The starting design is an antibody Fv directed at a bacterial DUF1902 domain-containing protein. The modelling cannot place it on that target with any confidence, so there are no dependable contacts to read at the outset. All structures and outcomes here are computed, and statements about binding describe the predicted interface without experimental support.

Target: MEYVVTIAWDGEANVWTASSDDVKGLVLEAGSIDALMERVRHAVPELLTLNKQNTDDRTVLHFYIEKSERMYA

Starting design: VH: EVQLVQSGAEVKKPGASVKVSCKASGYSLLKERIHWVRQAPGQGLEWIGGIAALLDYTFYRRKFQGRVTMTADTSTSTVYMELSSLRSEDTAVYYCARSLVKKPNQFDYWGQGTLVTVSS VL: DVQVTQSPSSLSASVGDRVTITCRSSQSLSSSSGKVSLSWYLHKPGKAPQLLIYEVSKRASGVPDRFSGSGSGTDFTLTISSLQPEDFATYYCQQSKLTRFTFGQGTKVEIK

Co-folded model of the target and the binder:
């Protein structure tokens, strides 16, 4: 079972945010993508259990990371 | 029936801290998030932050970062919001509101509000 | 933070009137999946706020069908098709696109 997690930069709060339409209720943030992905890995089993979704060891998390930055010459 | 019952009104001096409680009855905090929203006199609603006890996770609006702390006691189904370094502009009615963990953007039950007055 | 701005700040209306309130966000509230994270709340003095509309157009449980929402991207509308005496209140839009939520400044609907 594959669950999609979207990671996006919040420029107002200066943090990375994580959310998912597949893992309902996933809303997390961290200062780095690596820290955020680690928090997501720990939170997803809890949420899938609460939501009565598949939680076995075949579960795959697919991370989409999006950030736009302005370049200066 | 789901109810959120908040602690009583507070009067504080500038520079002090206030700790407001929000007790949930009839359910477990593990299935929900608790948000805090305030309204200053003559102003609109302002979201302060929230806590998801299941995820051991708190999130605060940037302007409150460093001044606000939210904690949960799941054994008593109570969430606390502590706001430090109080200023006169922190005078407001403070509401707790819940959302289900899986519906984090739907604040469907609200506490009665707690008036915090910062003066003198 | 994503900012949301309401228009008008206040209005006067009579029972039976059709009322329209707009909300504009500083950036698109659409997710990559197409979900749009905008809600509407009603607030009366001395009472707790009440959820009316979530995900742009979905009515919360117990909300009368005279309340409807529409919009996409950055522009959203709350409509009350026939104003009732209990509808005189302040209305707030709220964005919830990322982890931090913001409310609009509010629109006060007063009896004419």
């Amino acid at each position: 079972m594959e669950y999609v997690v979207t990671i996006a930069w919040d420029g107002e709060a200066n943090v990375w945010t994580a959310s998912s339409d597949d893992v309902k209720g996933l809303v997390l943030e961290a200062g780095s993508i690596d820290a955020l992905m680690e928090r997501v890995r720990h939170a997803v089993p809890e949420l899938l259990t609460l939501n009565k979704q598949n939680t076995d060891d075949r579960t795959v998390l697919h991370f989409y990371i999006e950030k736009s930055e302005r370049m200066y010459a | 029936e789901v109810q959120l019952v908040q602690s009583g009104a507070e009067v504080k001096k500038p520079g002090a801290s206030v700790k407001v409680s929000c007790k949930a009855s009839g359910y477990s905090l593990l299935k929900e998030r608790i948000h805090w929203v305030r309204q200053a006199p003559g102003q609109g609603l302002e979201w302060i932050g929230g806590i998801a006890a299941l995820l051991d996770y708190t999130f605060y609006r940037r302007k409150f970062q460093g001044r606000v702390t939210m904690t949960a006691d799941t054994s008593t189904s109570t969430v606390y919001m502590e706001l430090s370094s109080l200023r006169s502009e922190d005078t407001a009615v403070y509401y707790c509101a819940r959302s289900l963990v899986k519906k984090p953007n739907q604040f469907d039950y609200w506490g009665q509000g707690t008036l915090v007055t910062v003066s003198s | 933070d994503v900012q949301v701005t309401q228009s008008p700040s206040s209005l006067s209306a009579s029972v039976g009137d059709r009322v329209t309130i707009t909300c504009r966000s500083s950036q698109s509230l659409s997710s990559s999946s197409g979900k749009v994270s905008l809600s509407w709340y009603l607030h009366k003095p001395g009472k707790a706020p009440q959820l009316l509309i979530y995900e742009v157009s979905k009515r919360a449980s117990g909300v009368p069908d005279r309340f409807s929402g529409s919009g996409s991207g950055t522009d959203f509308t709350l409509t009350i098709s026939s104003l009732q005496p209990e509808d005189f209140a302040t209305y707030y839009c709220q964005q919830s696109k990322l982890t931090r939520f913001t409310f609009g400044q509010g629109t006060k609907v007063e009896i004419k």

Residues are numbered sequentially along each chain, not by an antibody scheme. Each variant is built on the reference, the best design so far, and compared with it.

## Variant 1

Heavy-chain L30N/light-chain S31R leaves predicted affinity essentially unchanged. CDR-H1 trades a hydrophobic side chain for an amide and CDR-L1 gains a positive charge, but neither design settles into a reliable pose that could be interpreted. The starting design remains the reference.

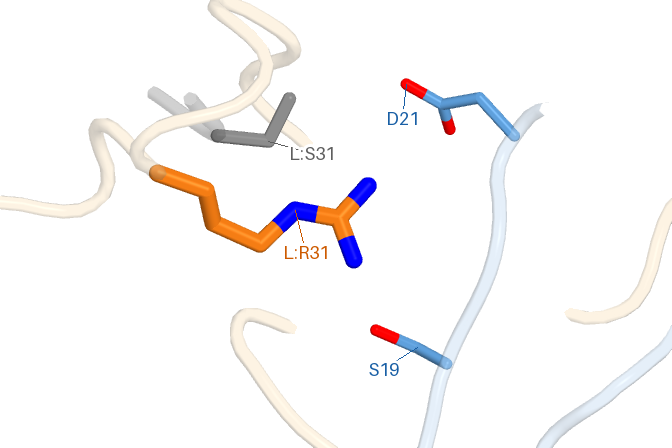
Light-chain S31R is shown with the old side chain in gray, the new one in orange, and target Ser19 and Asp21 in blue. Each close-up shows one of several predicted models, with close polar atoms joined by dashes; some don't hold up in repeat predictions, and the text doesn't count them.

## Variant 2

Heavy-chain R33V/light-chain R100Q ranks worse. It removes positive charges from CDR-H1 and CDR-L3, but with the placement still uncertain, no contact accounts for the decline. Both arginines stay.

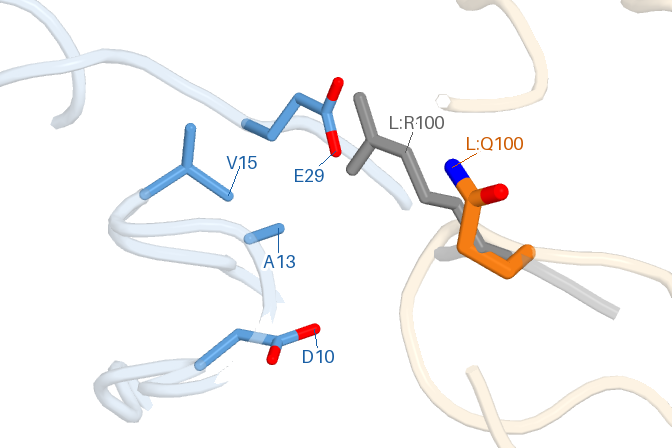
Light-chain R100Q is shown with target Asp10, Ala13, Val15 and Glu29.

## Variant 3

Heavy-chain Y57F/K102Q is predicted to stabilize the complex, and a credible pose emerges. In CDR-H2, Phe57 lies against target Leu28 and Glu29 on a strand and Arg39 on a helix. In CDR-H3, Gln102 only grazes target Gly25, Leu50 and Asn51. Losing the hydroxyl may make the ring easier to bury, and losing the charge may help beside a leucine, but the two effects cannot be separated. Both substitutions enter the reference.

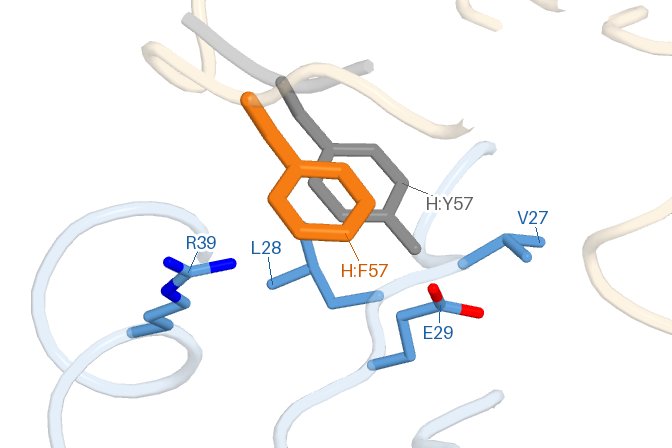
Heavy-chain Y57F appears with target Val27, Leu28, Glu29 and Arg39.

## Variant 4

With heavy-chain L54Y/light-chain R100K, the ranking hardly moves. Heavy-chain Leu54 rests on target Glu46, whereas the tyrosine reaches Gly25 and Leu47 and hydrogen-bonds to the Gly25 backbone. Light-chain Lys100 keeps the arginine's salt bridge to target Glu29, adds one to Asp10 and gives up the packing on Ala13. Either both substitutions are tolerated or their effects cancel, and neither is kept.

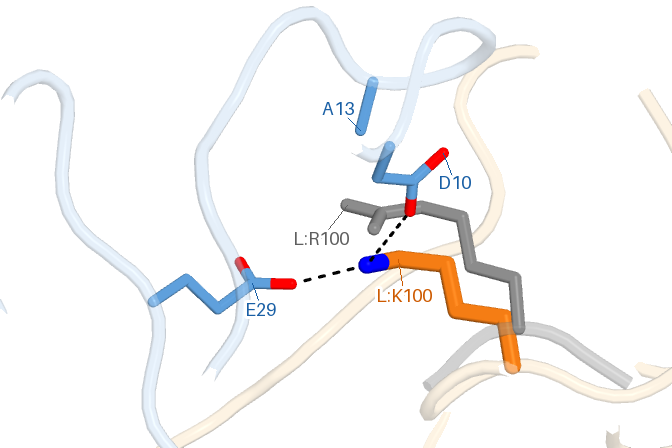
Light-chain R100K is drawn with target Asp10, Ala13 and Glu29, the old binder superposed on the new pose.

## Variant 5

Predicted affinity increases with light-chain S33P alone. The serine in CDR-L1 touches target Asp21, while the proline has no steady partner in this model. Elsewhere, light-chain Leu98 gains packing against target Thr17. Because proline restricts the backbone, the benefit may come indirectly from loop shape. The proline is carried forward.

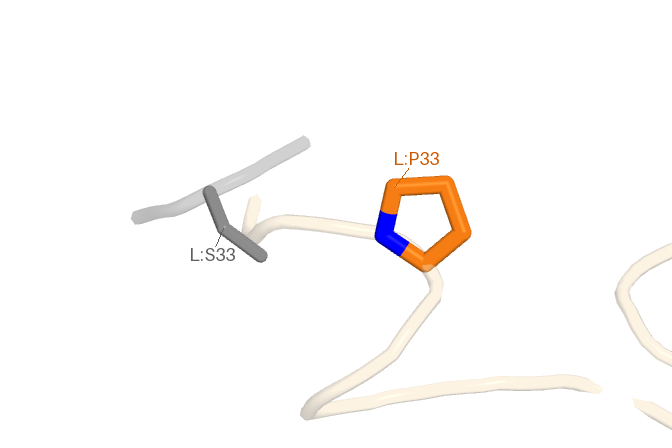
Light-chain S33P is shown with the old binder superposed on the new pose and no target residue near enough to draw.

## Variant 6

Heavy-chain F57W/light-chain K97Q is predicted to destabilize the complex. The larger ring keeps target Leu28 but exchanges Glu29 and Arg39 for Ala43. Light-chain residue 97 only brushes target Asp10 in either form, and light-chain Gln27 loses its hydrogen bond to target Glu12. The altered ring packing is a plausible cause, though this pair alone cannot establish it. The reference stands.

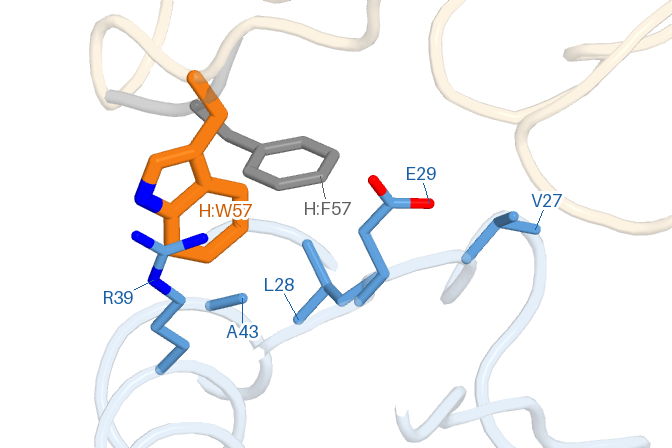
Heavy-chain F57W is shown among target Val27, Leu28, Glu29, Arg39 and Ala43.

## Variant 7

Heavy-chain L54N lowers predicted affinity. Packing against target Glu46 gives way to a hydrogen bond, and the surroundings rearrange. Heavy-chain Val101 moves from target Leu50 to Leu47, heavy-chain Leu55 and Pro104 pick up target His42 and Gly25 respectively, and heavy-chain Arg33 loses its hydrogen bond to the Gly25 backbone. The new bond probably does not repay the cost of desolvating an amide and losing nonpolar surface. Leucine stays.

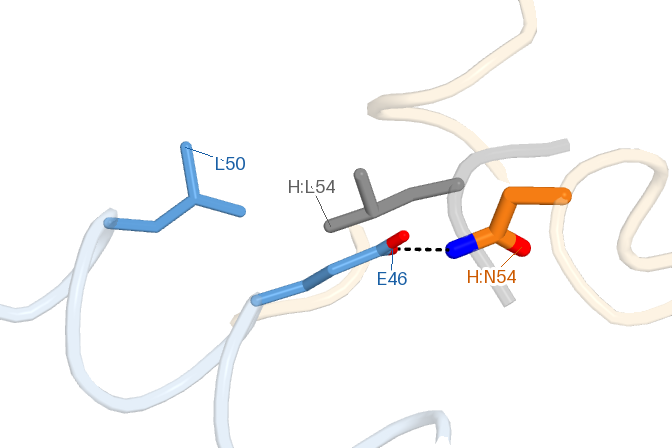
Heavy-chain L54N appears with target Glu46 and Leu50.

## Variant 8

On its own, heavy-chain F57W ranks worse. This time tryptophan meets the same target residues as phenylalanine, Leu28, Glu29 and Arg39, so the contacts do not explain the loss. The bulkier indole may simply fit less well between strand and helix. Phenylalanine is retained.

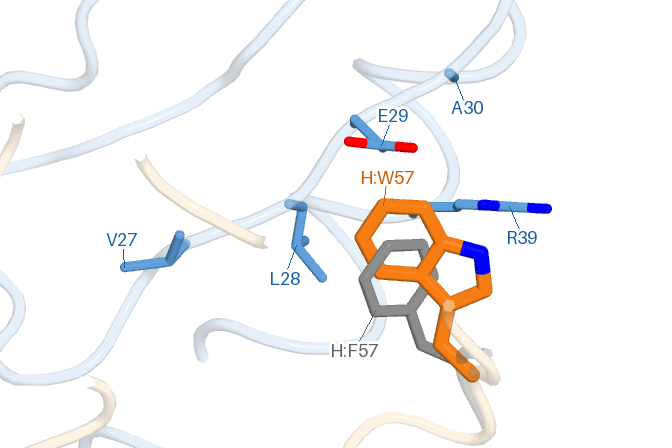
Heavy-chain F57W is drawn with target Val27, Leu28, Glu29, Ala30 and Arg39.

## Variant 9

Predicted affinity decreases sharply with heavy-chain Q102V/light-chain R100Y, and the Fv can no longer be placed reliably. In the reference, heavy-chain Gln102 leans on target Leu50, while light-chain Arg100 touches target Ala13 and pairs with Glu29. Tyrosine cannot form that salt bridge, a likely cost, although the branched valine may also disturb CDR-H3. The pair is dropped.

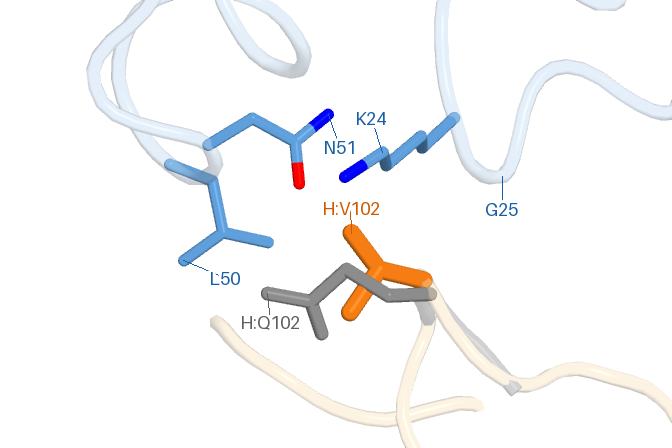
Heavy-chain Q102V is shown with target Lys24, Gly25, Leu50 and Asn51.

## Variant 10

Light-chain S31P/L98G ranks better and becomes the reference. The contacts give no clear reason. Residue 31 has no stable target partner before or after, the packing of Leu98 on target Thr17 and Val27 shrinks to a glancing touch on Val27, and light-chain Gln27 loses its bond to target Glu12. A stiffer CDR-L1 or a less crowded CDR-L3 could be responsible.

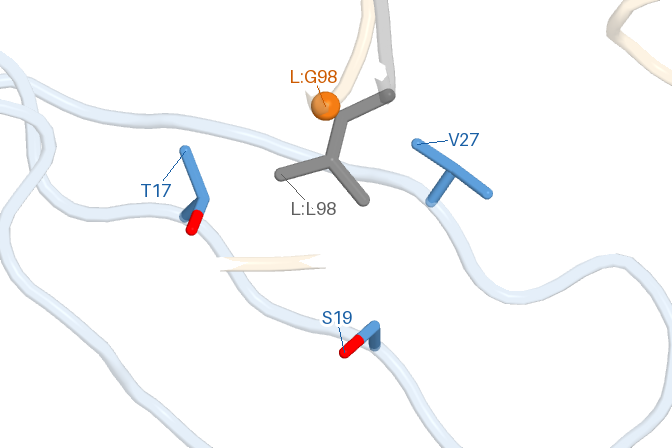
Light-chain L98G appears with target Thr17, Ser19 and Val27.

## Variant 11

Heavy-chain L55H/light-chain R100S is predicted to destabilize the complex severely, leaving no trustworthy pose. Heavy-chain Leu55 covers target Ala43 and Leu47, a nonpolar helical patch that should suit histidine less well. Serine, meanwhile, has neither the reach nor the charge of light-chain Arg100 for pairing with target Glu29. Either loss could matter, and the reference is unchanged.

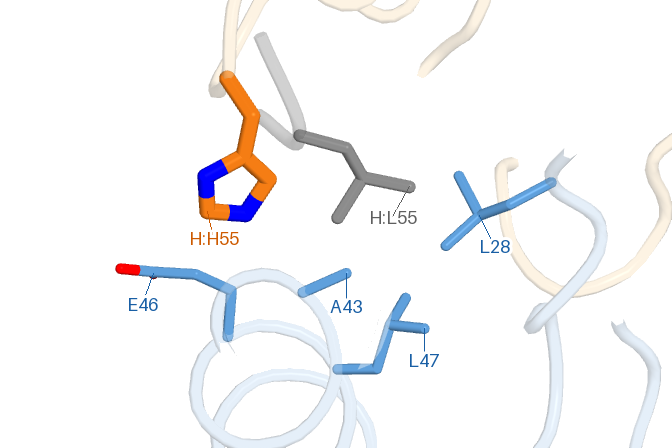
Heavy-chain L55H is drawn with target Leu28, Ala43, Glu46 and Leu47, the variant superposed on the earlier design's pose.

## Variant 12

Light-chain G34R/T99I ranks far worse. Gly34 skims target Thr17 and Ser19, whereas the arginine presses against Ser19. Thr99 sits on target Val27 and Leu28 and hydrogen-bonds to Glu29; isoleucine touches Val27 and Glu29 but has no hydroxyl to offer. Heavy-chain Arg62 also loses its bond to the backbone of target Ala13. The missing hydroxyl, added bulk in CDR-L1, or both may be at fault. Neither substitution is kept.

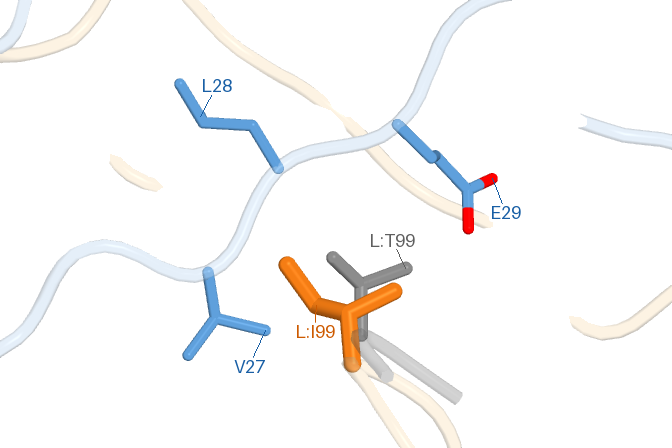
Light-chain T99I is shown with target Val27, Leu28 and Glu29.

## Variant 13

Heavy-chain K31D/E32A/A53P/P104L increases predicted affinity. Where Pro104 only just reaches target Val27, leucine packs against both Gly25 and Val27. Around target Leu50, heavy-chain Leu54 gains a contact, Gln102 loses one, and Asp31 touches more lightly than the lysine. Heavy-chain residues 32 and 53 have no steady contact in either design. Fuller hydrophobic coverage is an attractive explanation, but no single substitution can take the credit. All four are carried forward.

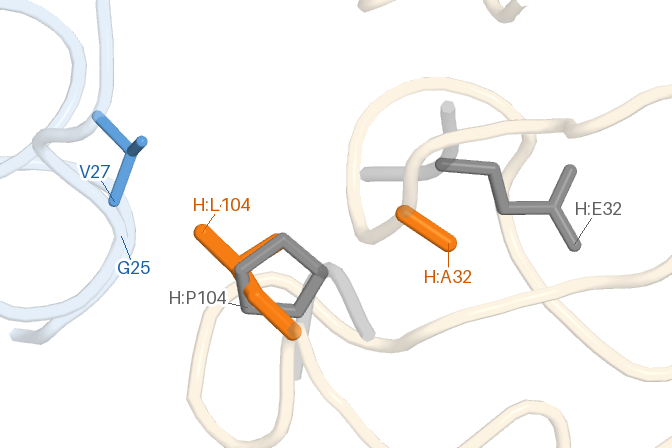
Heavy-chain E32A/P104L is drawn with target Gly25 and Val27.

## Variant 14

Heavy-chain L54Y/F57K brings a large decrease in predicted affinity. Tyr54 leaves target Glu46, keeps Leu50, adds Leu47 and again hydrogen-bonds to the Gly25 backbone. Lys57 retains only the ring's packing on target Leu28 and puts a positive charge beside Arg39. Heavy-chain Phe59 gains target Leu28 and Glu29, while heavy-chain Arg33 loses its bond to the Val27 backbone. Since L54Y appears tolerated in variant 4, repulsion and the missing ring are the likelier causes. The reference holds.

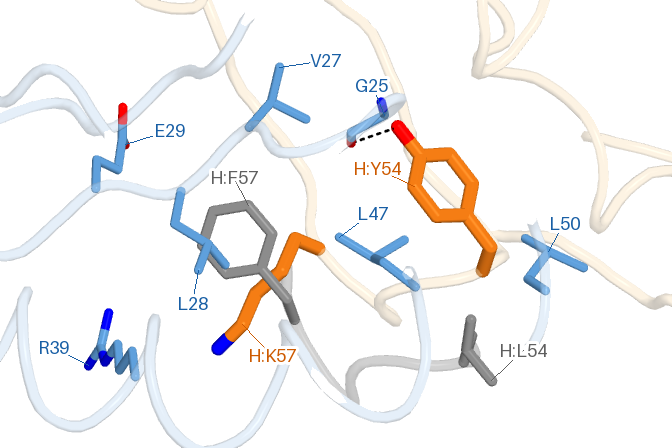
Heavy-chain L54Y/F57K appears with target Gly25, Val27, Leu28, Glu29, Arg39, Leu47 and Leu50.

## Variant 15

Heavy-chain V101W/light-chain P31N ranks worse. Tryptophan extends the valine's contact with target Leu50 to Gly25 and Leu47, but heavy-chain Leu54 and Leu55 lose their hold on target Leu50 and Leu47 respectively. The indole seems to displace its own neighbours. Light-chain residue 31 still lacks a steady contact, though removing its proline could loosen the loop. Both substitutions are discarded.

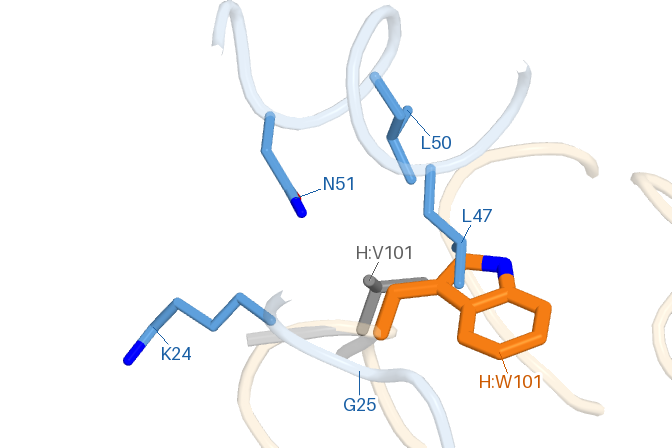
Heavy-chain V101W is shown with target Lys24, Gly25, Leu47, Leu50 and Asn51.

## The final design and what the target favors

Variant 13 is the best design overall and ranks far better than the start, with moderate confidence in its predicted interface. It carries heavy-chain K31D/E32A/A53P/Y57F/K102Q/P104L and light-chain S31P/S33P/L98G.

Final design: VH: EVQLVQSGAEVKKPGASVKVSCKASGYSLLDARIHWVRQAPGQGLEWIGGIAPLLDFTFYRRKFQGRVTMTADTSTSTVYMELSSLRSEDTAVYYCARSLVQKLNQFDYWGQGTLVTVSS VL: DVQVTQSPSSLSASVGDRVTITCRSSQSLSPSPGKVSLSWYLHKPGKAPQLLIYEVSKRASGVPDRFSGSGSGTDFTLTISSLQPEDFATYYCQQSKGTRFTFGQGTKVEIK

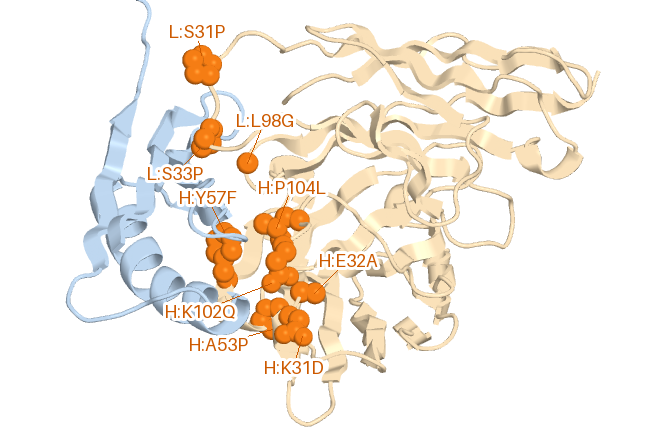
The whole final complex is shown with the target in pale blue, the binder in pale orange and the side chains that differ from the start as orange spheres.

The predictions favor medium-sized hydrophobic side chains against the target's helical surface, where heavy-chain Leu54, Leu55 and Val101 together cover target Ala43, Glu46, Leu47 and Leu50. Heavy-chain Leu104 extends this coverage to target Gly25 and Val27, and phenylalanine is preferred at heavy-chain 57, against target Leu28, Glu29 and Arg39.

Around that packing they favor matched polar partners, especially for target Glu29, which takes a hydrogen bond from light-chain Thr99 and a salt bridge from light-chain Arg100. Lysine may serve in place of that arginine, but every variant that removes the charge ranks worse, although always alongside a second substitution. Heavy-chain Arg33 and Gln102 hydrogen-bond to the target's Val27 backbone and Asn51 respectively, and light-chain Lys97 pairs with target Asp10. Proline is favored at light-chain 33, perhaps for loop shape, and touches target Ala8 in the final model.

The clearest things to avoid are tryptophan at heavy-chain 57 and asparagine at heavy-chain 54, each unfavorable alone. With less certainty, the predictions also argue against a positive charge beside target Arg39, a polar residue at heavy-chain 55, loss of the hydroxyl at light-chain 99, and extra bulk at heavy-chain 101 or light-chain 34.